# Side-chain replacements in a minibinder against a cyclic nucleotide-binding domain protein

The target was a cyclic nucleotide-binding domain-containing protein from unclassified Elusimicrobiota.

Target sequence: MVYDKTPDELSWLLNFFMKVDMFSALSPEELYEVVRHIRKTNYRKDDRIVEQGTAGDSFFIISKGTAKAILKKDHKTVELGVLGPDQFFGEMALILDQPRSATVMAAEDLECFVLLKTDFQLLVSKNPVFAKIVQTASKERSSKINKKN

Starting binder sequence: MTKEEFVDQQIQEMLDLAKKKGMNSIELLAEIAEILIDLLEFFRDGEYDSLEEAKEDYEENAEPELKELLDGHFENILEAIEEELAAQQ

Folding the sequences together gives this model.
């Protein structure tokens, strides 16, 4: 399961995770464990990274390029926003078992770092700190909206 | 402007407001958009006799967390829709 990250990639990822509230309580050693499971995936313009209504199985971090989030409901199409470097989507796959709320597609060539739900669940099974992260994030999501994100 | 065009504009303005308040989660923005689309259906399909009736139904049924998040902007949207509907008579 090891993706050999360059020093720049490792530094970038560690800095990213220190800024995300969900992961902010992790020690450096615990953050490194998350980063060890990160994969890298490239997309071309118009590729669908996630599709509305499908099961969530991955969390995505954009390192290069931009993506567009779209909601379809009752014959309307609503553009929710454009995501760029240092932004992320799909974190609910790590927290809850719910369908994707929107379609996210590449607006240009896109590079993402990806954390699989199954890999994160292995971390949860080994170390209760990760289980606590899920529990805390789930509670905050269900009781009120996180202003920092 | 048509009813549809007016409400599309309100949806986009509310999403832009949410983003300015730091609400950048795609799941949260999708939830906001779904509520606004449901509001459009109330007026497009004539399911209510008045805006006041639609407002009361929303206040009775909408999630408390979402009402708090919108910080009264929902009422402003309802007023804008009412003004636009009146102008189209």
């Amino acid at each position: 399961m090891v993706y050999d990250k360059t020093p720049d990639e490792l530094s970038w990822l560690l800095n990213f995770f220190m800024k995300v509230d969900m992961f902010s309580a992790l020690s450096p050693e615990e953050l490194y464990e998350v980063v060890r499971h990160i994969r890298k995936t490239n997309y071309r313009k118009d590729d669908r990274i996630v599709e509305q209504g499908t099961a969530g199985d991955s969390f995505f971090i954009i390192s290069k390029g931009t993506a567009k989030a779209i909601l379809k409901k009752d014959h309307k199409t609503v553009e929710l926003g454009v995501l760029g470097p240092d932004q992320f989507f799909g974190e609910m796959a790590l927290i809850l078992d719910q369908p994707r709320s929107a379609t996210v597609m590449a607006a240009e060539d896109l590079e993402c770092f990806v954390l699989l739900k199954t890999d994160f669940q292995l971390l949860v099974s080994k170390n209760p700190v990760f289980a606590k992260i899920v529990q805390t994030a789930s509670k905050e999501r269900s009781s009120k909206i996180n202003k920092k994100n | 402007m048509t009813k549809e065009e007016f409400v599309d504009q309100q949806i986009q303005e509310m999403l832009d407001l949410a983003k300015k308040k730091g609400m950048n989660s795609i799941e949260l923005l999708a939830e906001i958009a779904e509520i606004l689309i449901d509001l459009l259906e109330f007026f497009r399909d004539g399911e209510y006799d008045s805006l006041e009736e639609a407002k009361e139904d929303y206040e009775e049924n909408a999630e408390p967390e979402l009402k708090e998040l919108l910080d009264g902007h929902f009422e402003n949207i309802l007023e804008a829709i009412e003004e636009e509907l009146a102008a189209q008579q």

Every structure, gain and loss described here was computed rather than measured.

## Design 1: I26F/A30N/L40R

In the binder's second helix, I26 packed against target A69 and L83, A30 lay against target S101, and L40 made no lasting contact. The predicted consequence of I26F/A30N/L40R for complex formation was a large loss, and the starting binder remained the parent sequence. No reliable pose emerged. Larger side chains at 26 and 30 may have crowded the interface, although L40R could also have contributed.

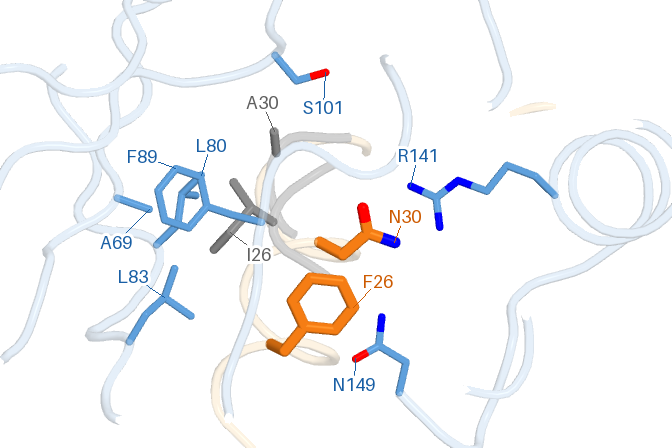
I26F and A30N overlaid on the earlier pose near target A69, L83 and S101, with old side chains gray, new ones orange and target residues blue. Each close-up shows one of several predicted models, with close polar atoms joined by dashes; the discussion ignores those that don't recur across predictions.

## Design 2: L28F/A30S/E41H

In the same helix, L28 touched target I145, A30 touched target S101, and E41 sat near the like-charged target D74. With L28F/A30S/E41H, the binder was predicted to bind much less tightly, so the parent sequence stayed. The model could not place this variant confidently, leaving the cause unresolved, though both designs so far had put a polar group at position 30.

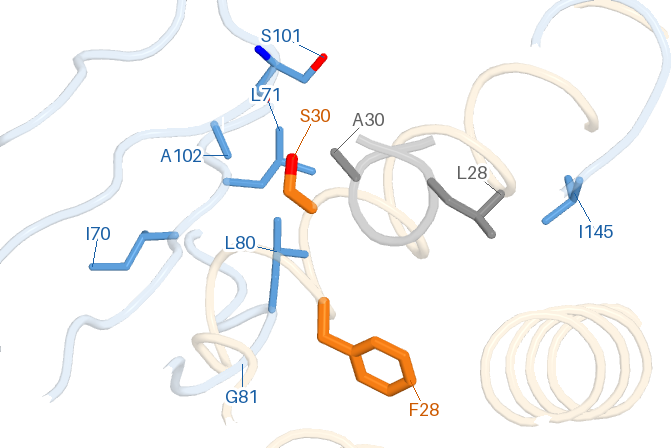
A30S and L28F overlaid on the earlier pose near target L71, S101 and I145.

## Design 3: E27D/E63S/E75D

Binder E27 packed against target M92 and S101, close to the negative charge of target E91. Neither E63, in a loop, nor E75, in helix 4, made steady contact. Our calculations indicated that E27D/E63S/E75D favored complex formation, and this became the parent sequence.

The pose shifted, and binder L28 left target I145. D27 stayed beside M92 and E91 but now hydrogen-bonded to S101. The shorter aspartate may have positioned its carboxylate better for that bond, though its effect was not separated from the other replacements.

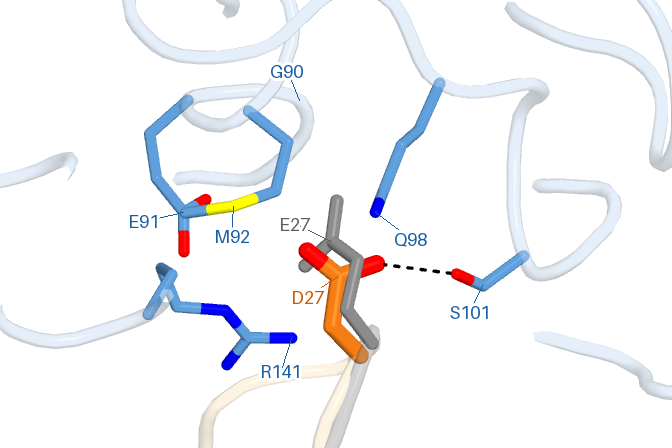
E27D beside target E91, M92 and S101.

## Design 4: Q12K/E31Q/N61L

Binder Q12, in helix 1, grazed target E79, and N61, in helix 3, grazed target K144. E31, in helix 2, had no stable partner. For Q12K/E31Q/N61L the computed result was a large loss, and the parent sequence was kept. No trustworthy pose was found, and the faint original contacts did not explain so large a drop.

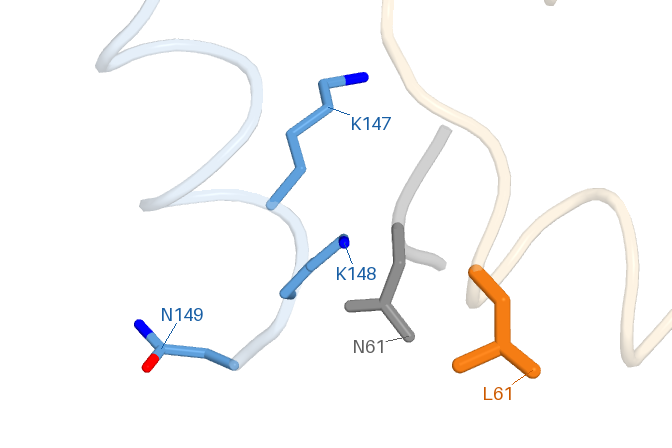
N61L overlaid on the earlier pose near target K147, K148 and N149.

## Design 5: L29F/D38A

In helix 2, L29 packed against target L80, while D38 formed a salt bridge with target K73 near the like-charged D74. With L29F/D38A, the binder was expected to bind less tightly, and the pair was dropped. F29 still touched L80, but A38 reached nothing. Losing the salt bridge probably cost more than any relief from repulsion, although the larger ring at 29 may have shared the blame.

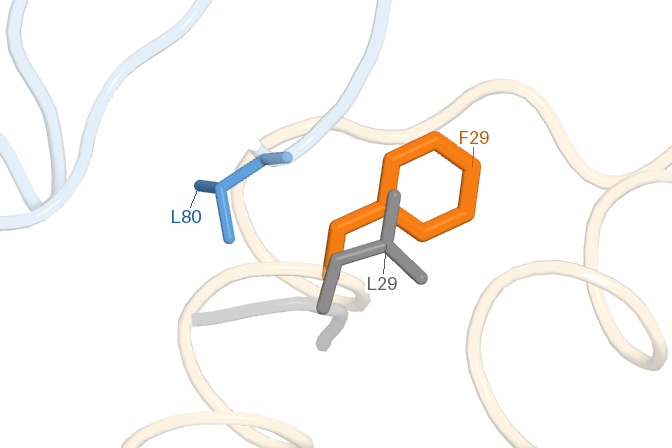
L29F next to target L80.

## Design 6: E34D/E41Q/P64K

Binder E34 lay against target L71 and K73, E41 was near target D74, and P64, in helix 4, had no steady contact. The calculations indicated that E34D/E41Q/P64K strongly disfavored complex formation, leaving the parent sequence unchanged.

In a shifted pose, D34 formed salt bridges with target K73 and K148 but lost L71. Q41 only brushed D74, and K64 found no partner. The new charge pairs may not have compensated for losing glutamate's nonpolar contact with L71 or proline's backbone rigidity.

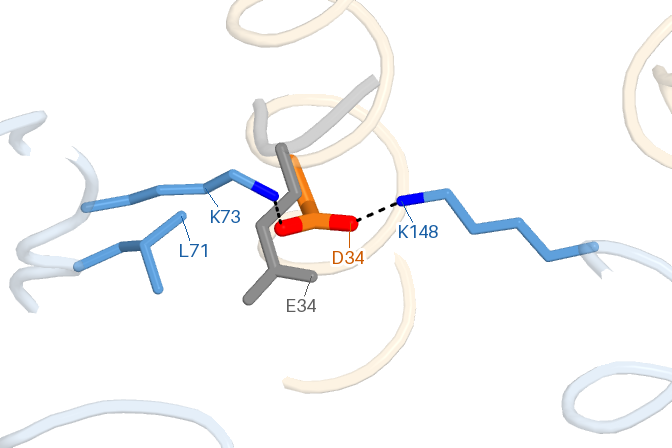
E34D among target L71, K73 and K148.

## Design 7: V7I/E68I/I77V

V7, in binder helix 1, packed against target K76. E68 and I77, in helix 4, did not steadily touch the target. The predicted consequence of V7I/E68I/I77V was a gain, and all three entered the parent sequence.

I7 kept the K76 contact, I68 and V77 remained without partners, and binder P64 newly met target E140. A subtle repositioning of helix 4 was one possible reason, but no single replacement could be credited.

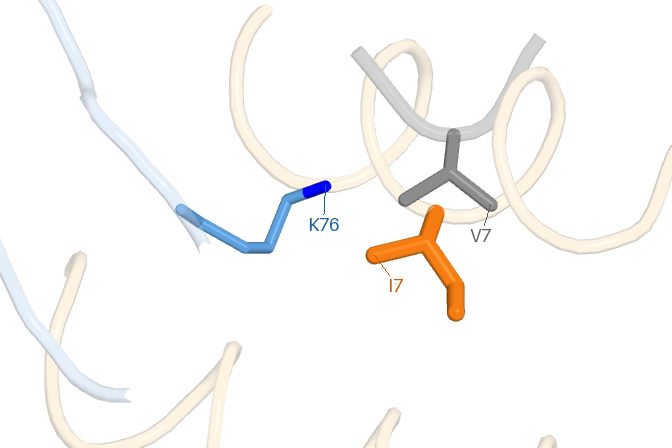
V7I against target K76.

## Design 8: Q12M/D27L/L29V

Binder Q12 grazed target E79, and L29 packed against target L80. D27 touched target M92 and hydrogen-bonded to S101, close to E91. With Q12M/D27L/L29V, the binder appeared in the model to bind far less tightly, and the parent sequence was retained. There was no dependable pose to inspect. A leucine side chain cannot form the bond to S101, which plausibly mattered, and the shorter valine may have reached L80 less well.

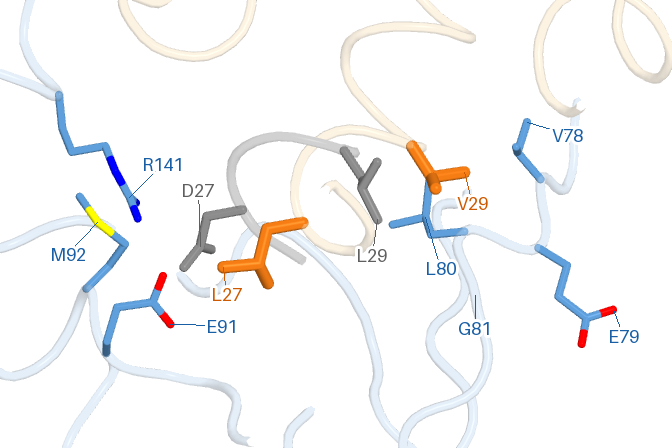
D27L and L29V overlaid on the earlier pose near target L80, E91 and M92.

## Design 9: G72A/H73V

Binder G72 and H73 both lay in helix 4, without steady target contacts. Our calculations indicated that G72A/H73V favored complex formation, and the pair joined the parent sequence.

Neither new residue engaged the target. Elsewhere, binder E31 gained a hydrogen bond to target S143, I35 met I145, and D38 met K148, while binder I7 and L29 lost their contacts with K76 and L80. The effect was probably indirect: alanine suits a helix better than glycine, and the pair may have steadied the binder's fold.

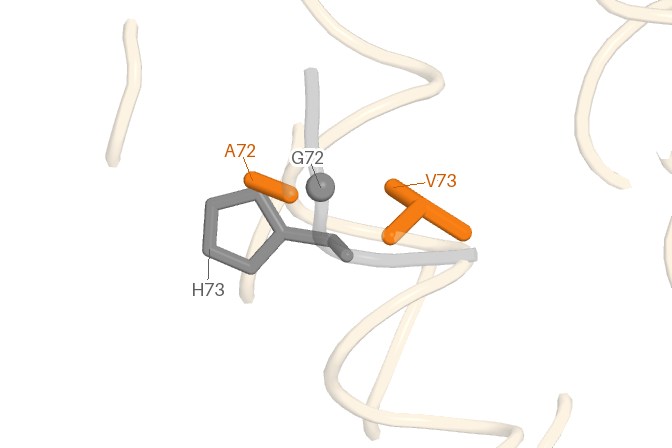
G72A and H73V, with no target residue close enough to draw.

## Design 10: Q12K/K19G/A62I

In helix 1, Q12 brushed target V78 and E79, and K19 hydrogen-bonded to the backbone of target L80. Binder loop residue A62 grazed target S143 and I145. The computed outcome of Q12K/K19G/A62I was a large loss, so the parent sequence stood.

None of the new residues held a contact. Binder I7 regained target K76, but binder E31, N61 and D38 lost links to target S143, K144 and K148. Glycine removed the lysine's hydrogen bond and may have loosened the helix, while isoleucine may have distorted the loop.

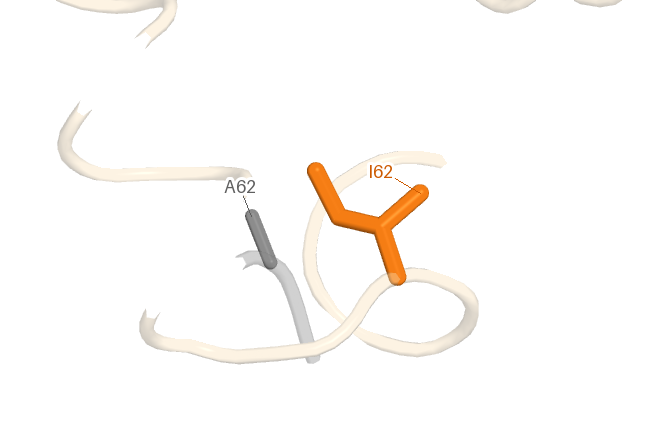
A62I with the old binder overlaid on the new pose and no target residue close enough to draw.

## Design 11: E4D/E41M/N61V

Binder E4 formed a salt bridge with target K76, and E41 sat near target D74. N61 packed against target K144 and I145, sharing a backbone hydrogen bond with K144. With E4D/E41M/N61V, the binder was predicted to bind less tightly, and the replacements were discarded.

D4 scarcely reached K76, and V61 kept the packing without the hydrogen bond. The binder's E31–S143 and D38–K148 contacts with the target also disappeared. These losses seemed to outweigh new packing of binder M41 and I7 on K76, and of I37 on D74.

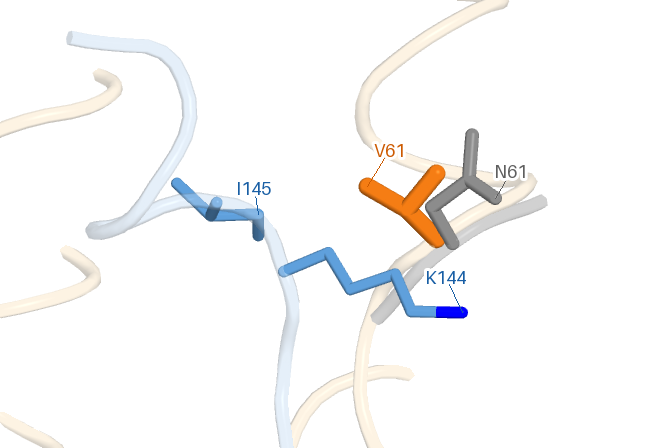
N61V beside target K144 and I145.

## Design 12: D27Y/A30Y/P64H

Binder D27 touched target M92 and hydrogen-bonded to S101, A30 also lay against S101, and P64 met target E140. The calculations indicated that D27Y/A30Y/P64H strongly disfavored complex formation, and the parent sequence was kept.

Y27 retained M92 but lost the hydrogen bond, Y30 touched target L71 and S101, and H64 had no partner. Binder E34 gained a salt bridge to target K73, but binder S25, L28 and E31 lost target E91, R141 and S143. The aromatic rings probably displaced their neighbors from a site suited to small residues.

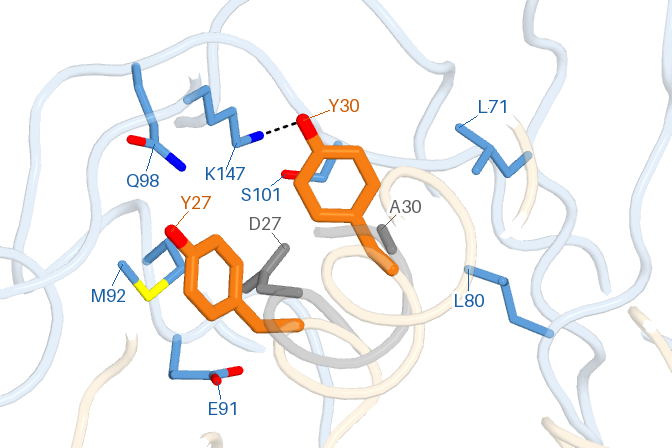
D27Y and A30Y near target L71, M92 and S101.

## Design 13: I11L/N61D

I11, in binder helix 1, packed against target V78, while N61 held target K144 and I145. The predicted consequence of I11L/N61D was a large loss, and neither was carried forward.

L11 only skimmed target K76 and V78. D61 kept I145 but traded K144 for a backbone hydrogen bond to target S143, and binder D38 lost target K148. Shape may have mattered at 11, since leucine has the same atoms as isoleucine with different branching, though N61D could equally have been responsible.

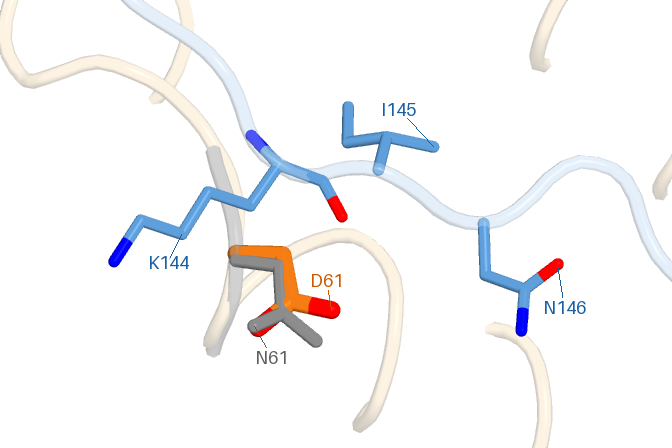
N61D near target K144, I145 and N146.

## Design 14: A33S/A62T

A33, in binder helix 2, lightly touched target L71, V78 and L80, and A62 grazed target S143 and I145. With A33S/A62T, the binder was expected to bind much less tightly, so the parent sequence remained.

S33 kept the same faint contacts, while T62 had none. Binder I7 regained target K76, but binder E31, I35 and D38 lost target S143, I145 and K148. A hydroxyl probably suited the nonpolar patch poorly, and threonine, β-branched like the earlier isoleucine, may have strained the loop at 62.

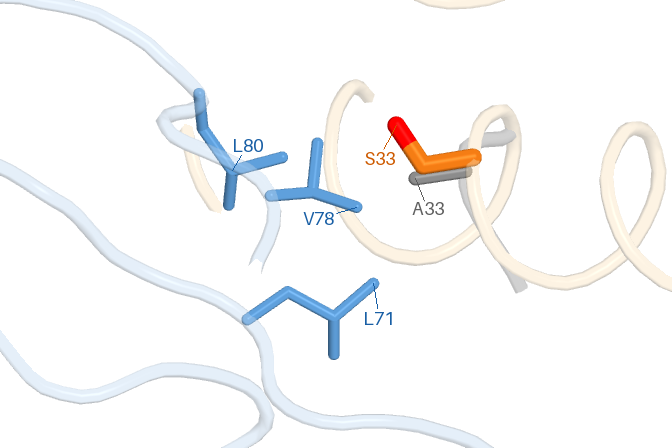
A33S facing target L71, V78 and L80.

## Design 15: I26F/Y58N

Binder I26 packed against target A69 and L83, and Y58, in helix 3, against target I145. Our calculations indicated that I26F/Y58N strongly disfavored complex formation, and the parent sequence was unchanged.

F26 added contacts with target L80 and G81, but N58 no longer reached I145. The pose shifted, separating binder E31, I35 and D38 from target S143, I145 and K148 and bringing binder R44 near the like-charged K76. Crowding at 26 would also fit the first design, but losing tyrosine's broad surface was just as plausible.

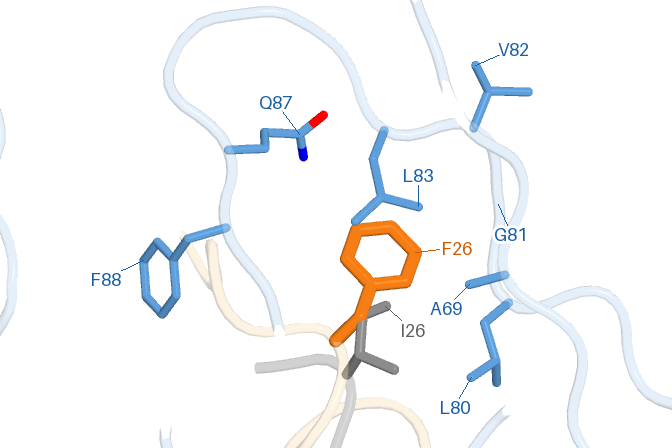
I26F among target A69, L80, G81 and L83.

## Design 16: I11Y/E65Q

Binder I11 lay against target V78. E65, in helix 4, shared a backbone hydrogen bond with target E140 and both packed and formed a salt bridge with target R141. For I11Y/E65Q the computed result was a large loss, and the parent sequence was retained.

Neither new residue kept a contact. The binder moved, its G22 and M23 meeting target R141 and its N24 meeting F88. Its E4 and D8 lost their salt bridges to K76, and K19 lost L80. Tyrosine's bulk may have dislodged helix 1, while glutamine lacked the charge to pair with R141.

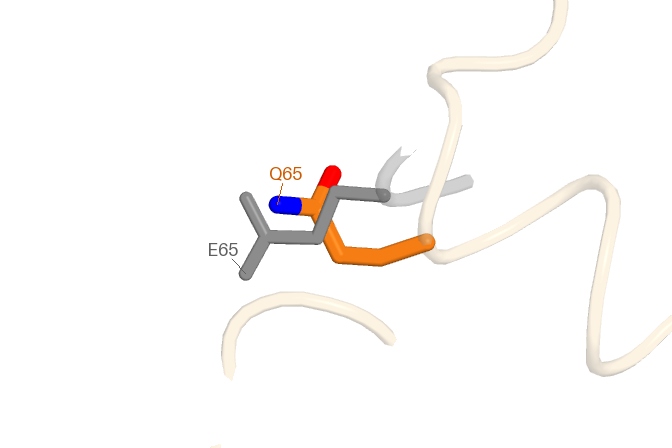
E65Q with the old binder overlaid on the new pose and no target residue close enough to draw.

## What the predictions favor against this target

The best design overall was design 9, which carried V7I/E27D/E63S/E68I/G72A/H73V/E75D/I77V. It was predicted to bind far better than the starting binder, with a confidently modelled interface.

Final binder sequence: MTKEEFIDQQIQEMLDLAKKKGMNSIDLLAEIAEILIDLLEFFRDGEYDSLEEAKEDYEENASPELKILLDAVFDNVLEAIEEELAAQQ

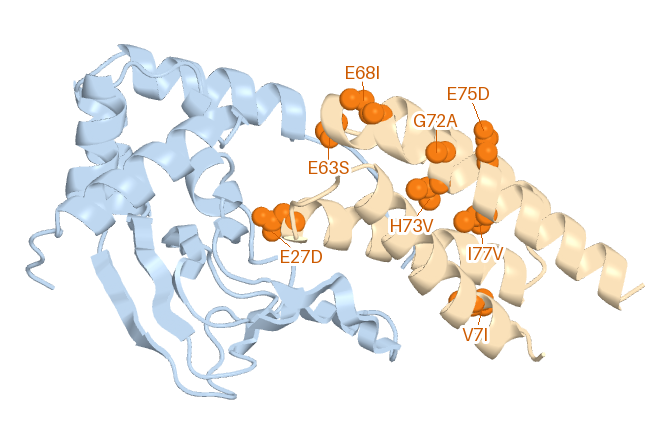
The final complex, with the target pale blue, the binder pale orange and side chains that differ from the start shown as orange spheres.

Because replacements always came in groups, the preferences at single positions remain inferences. The predictions favored aliphatic binder side chains against the target's strands: I11 on V78, L15 on L80, and I26 on A69 and L83, with K19 bonding to the L80 backbone. Near target S101, they favored a short hydrogen-bond acceptor at 27 and alanine at 30.

Acidic binder residues complemented the target's positive charges: E4 and D8 paired with K76, D38 with K73, E34 with K147, D45 with K148, and E65 with R141. Binder I35, Y58 and N61 covered target I145, while E31 hydrogen-bonded to S143 and N61 to the K144 backbone. Changes in helix 4 away from the interface featured in every predicted gain.

The predictions argued against aromatic rings at binder positions 11, 26, 27 and 30, polar groups at 30 and 33, β-branched residues at 62, and replacing N61. They also disfavored designs that gave up an existing salt bridge, even when new contacts appeared elsewhere.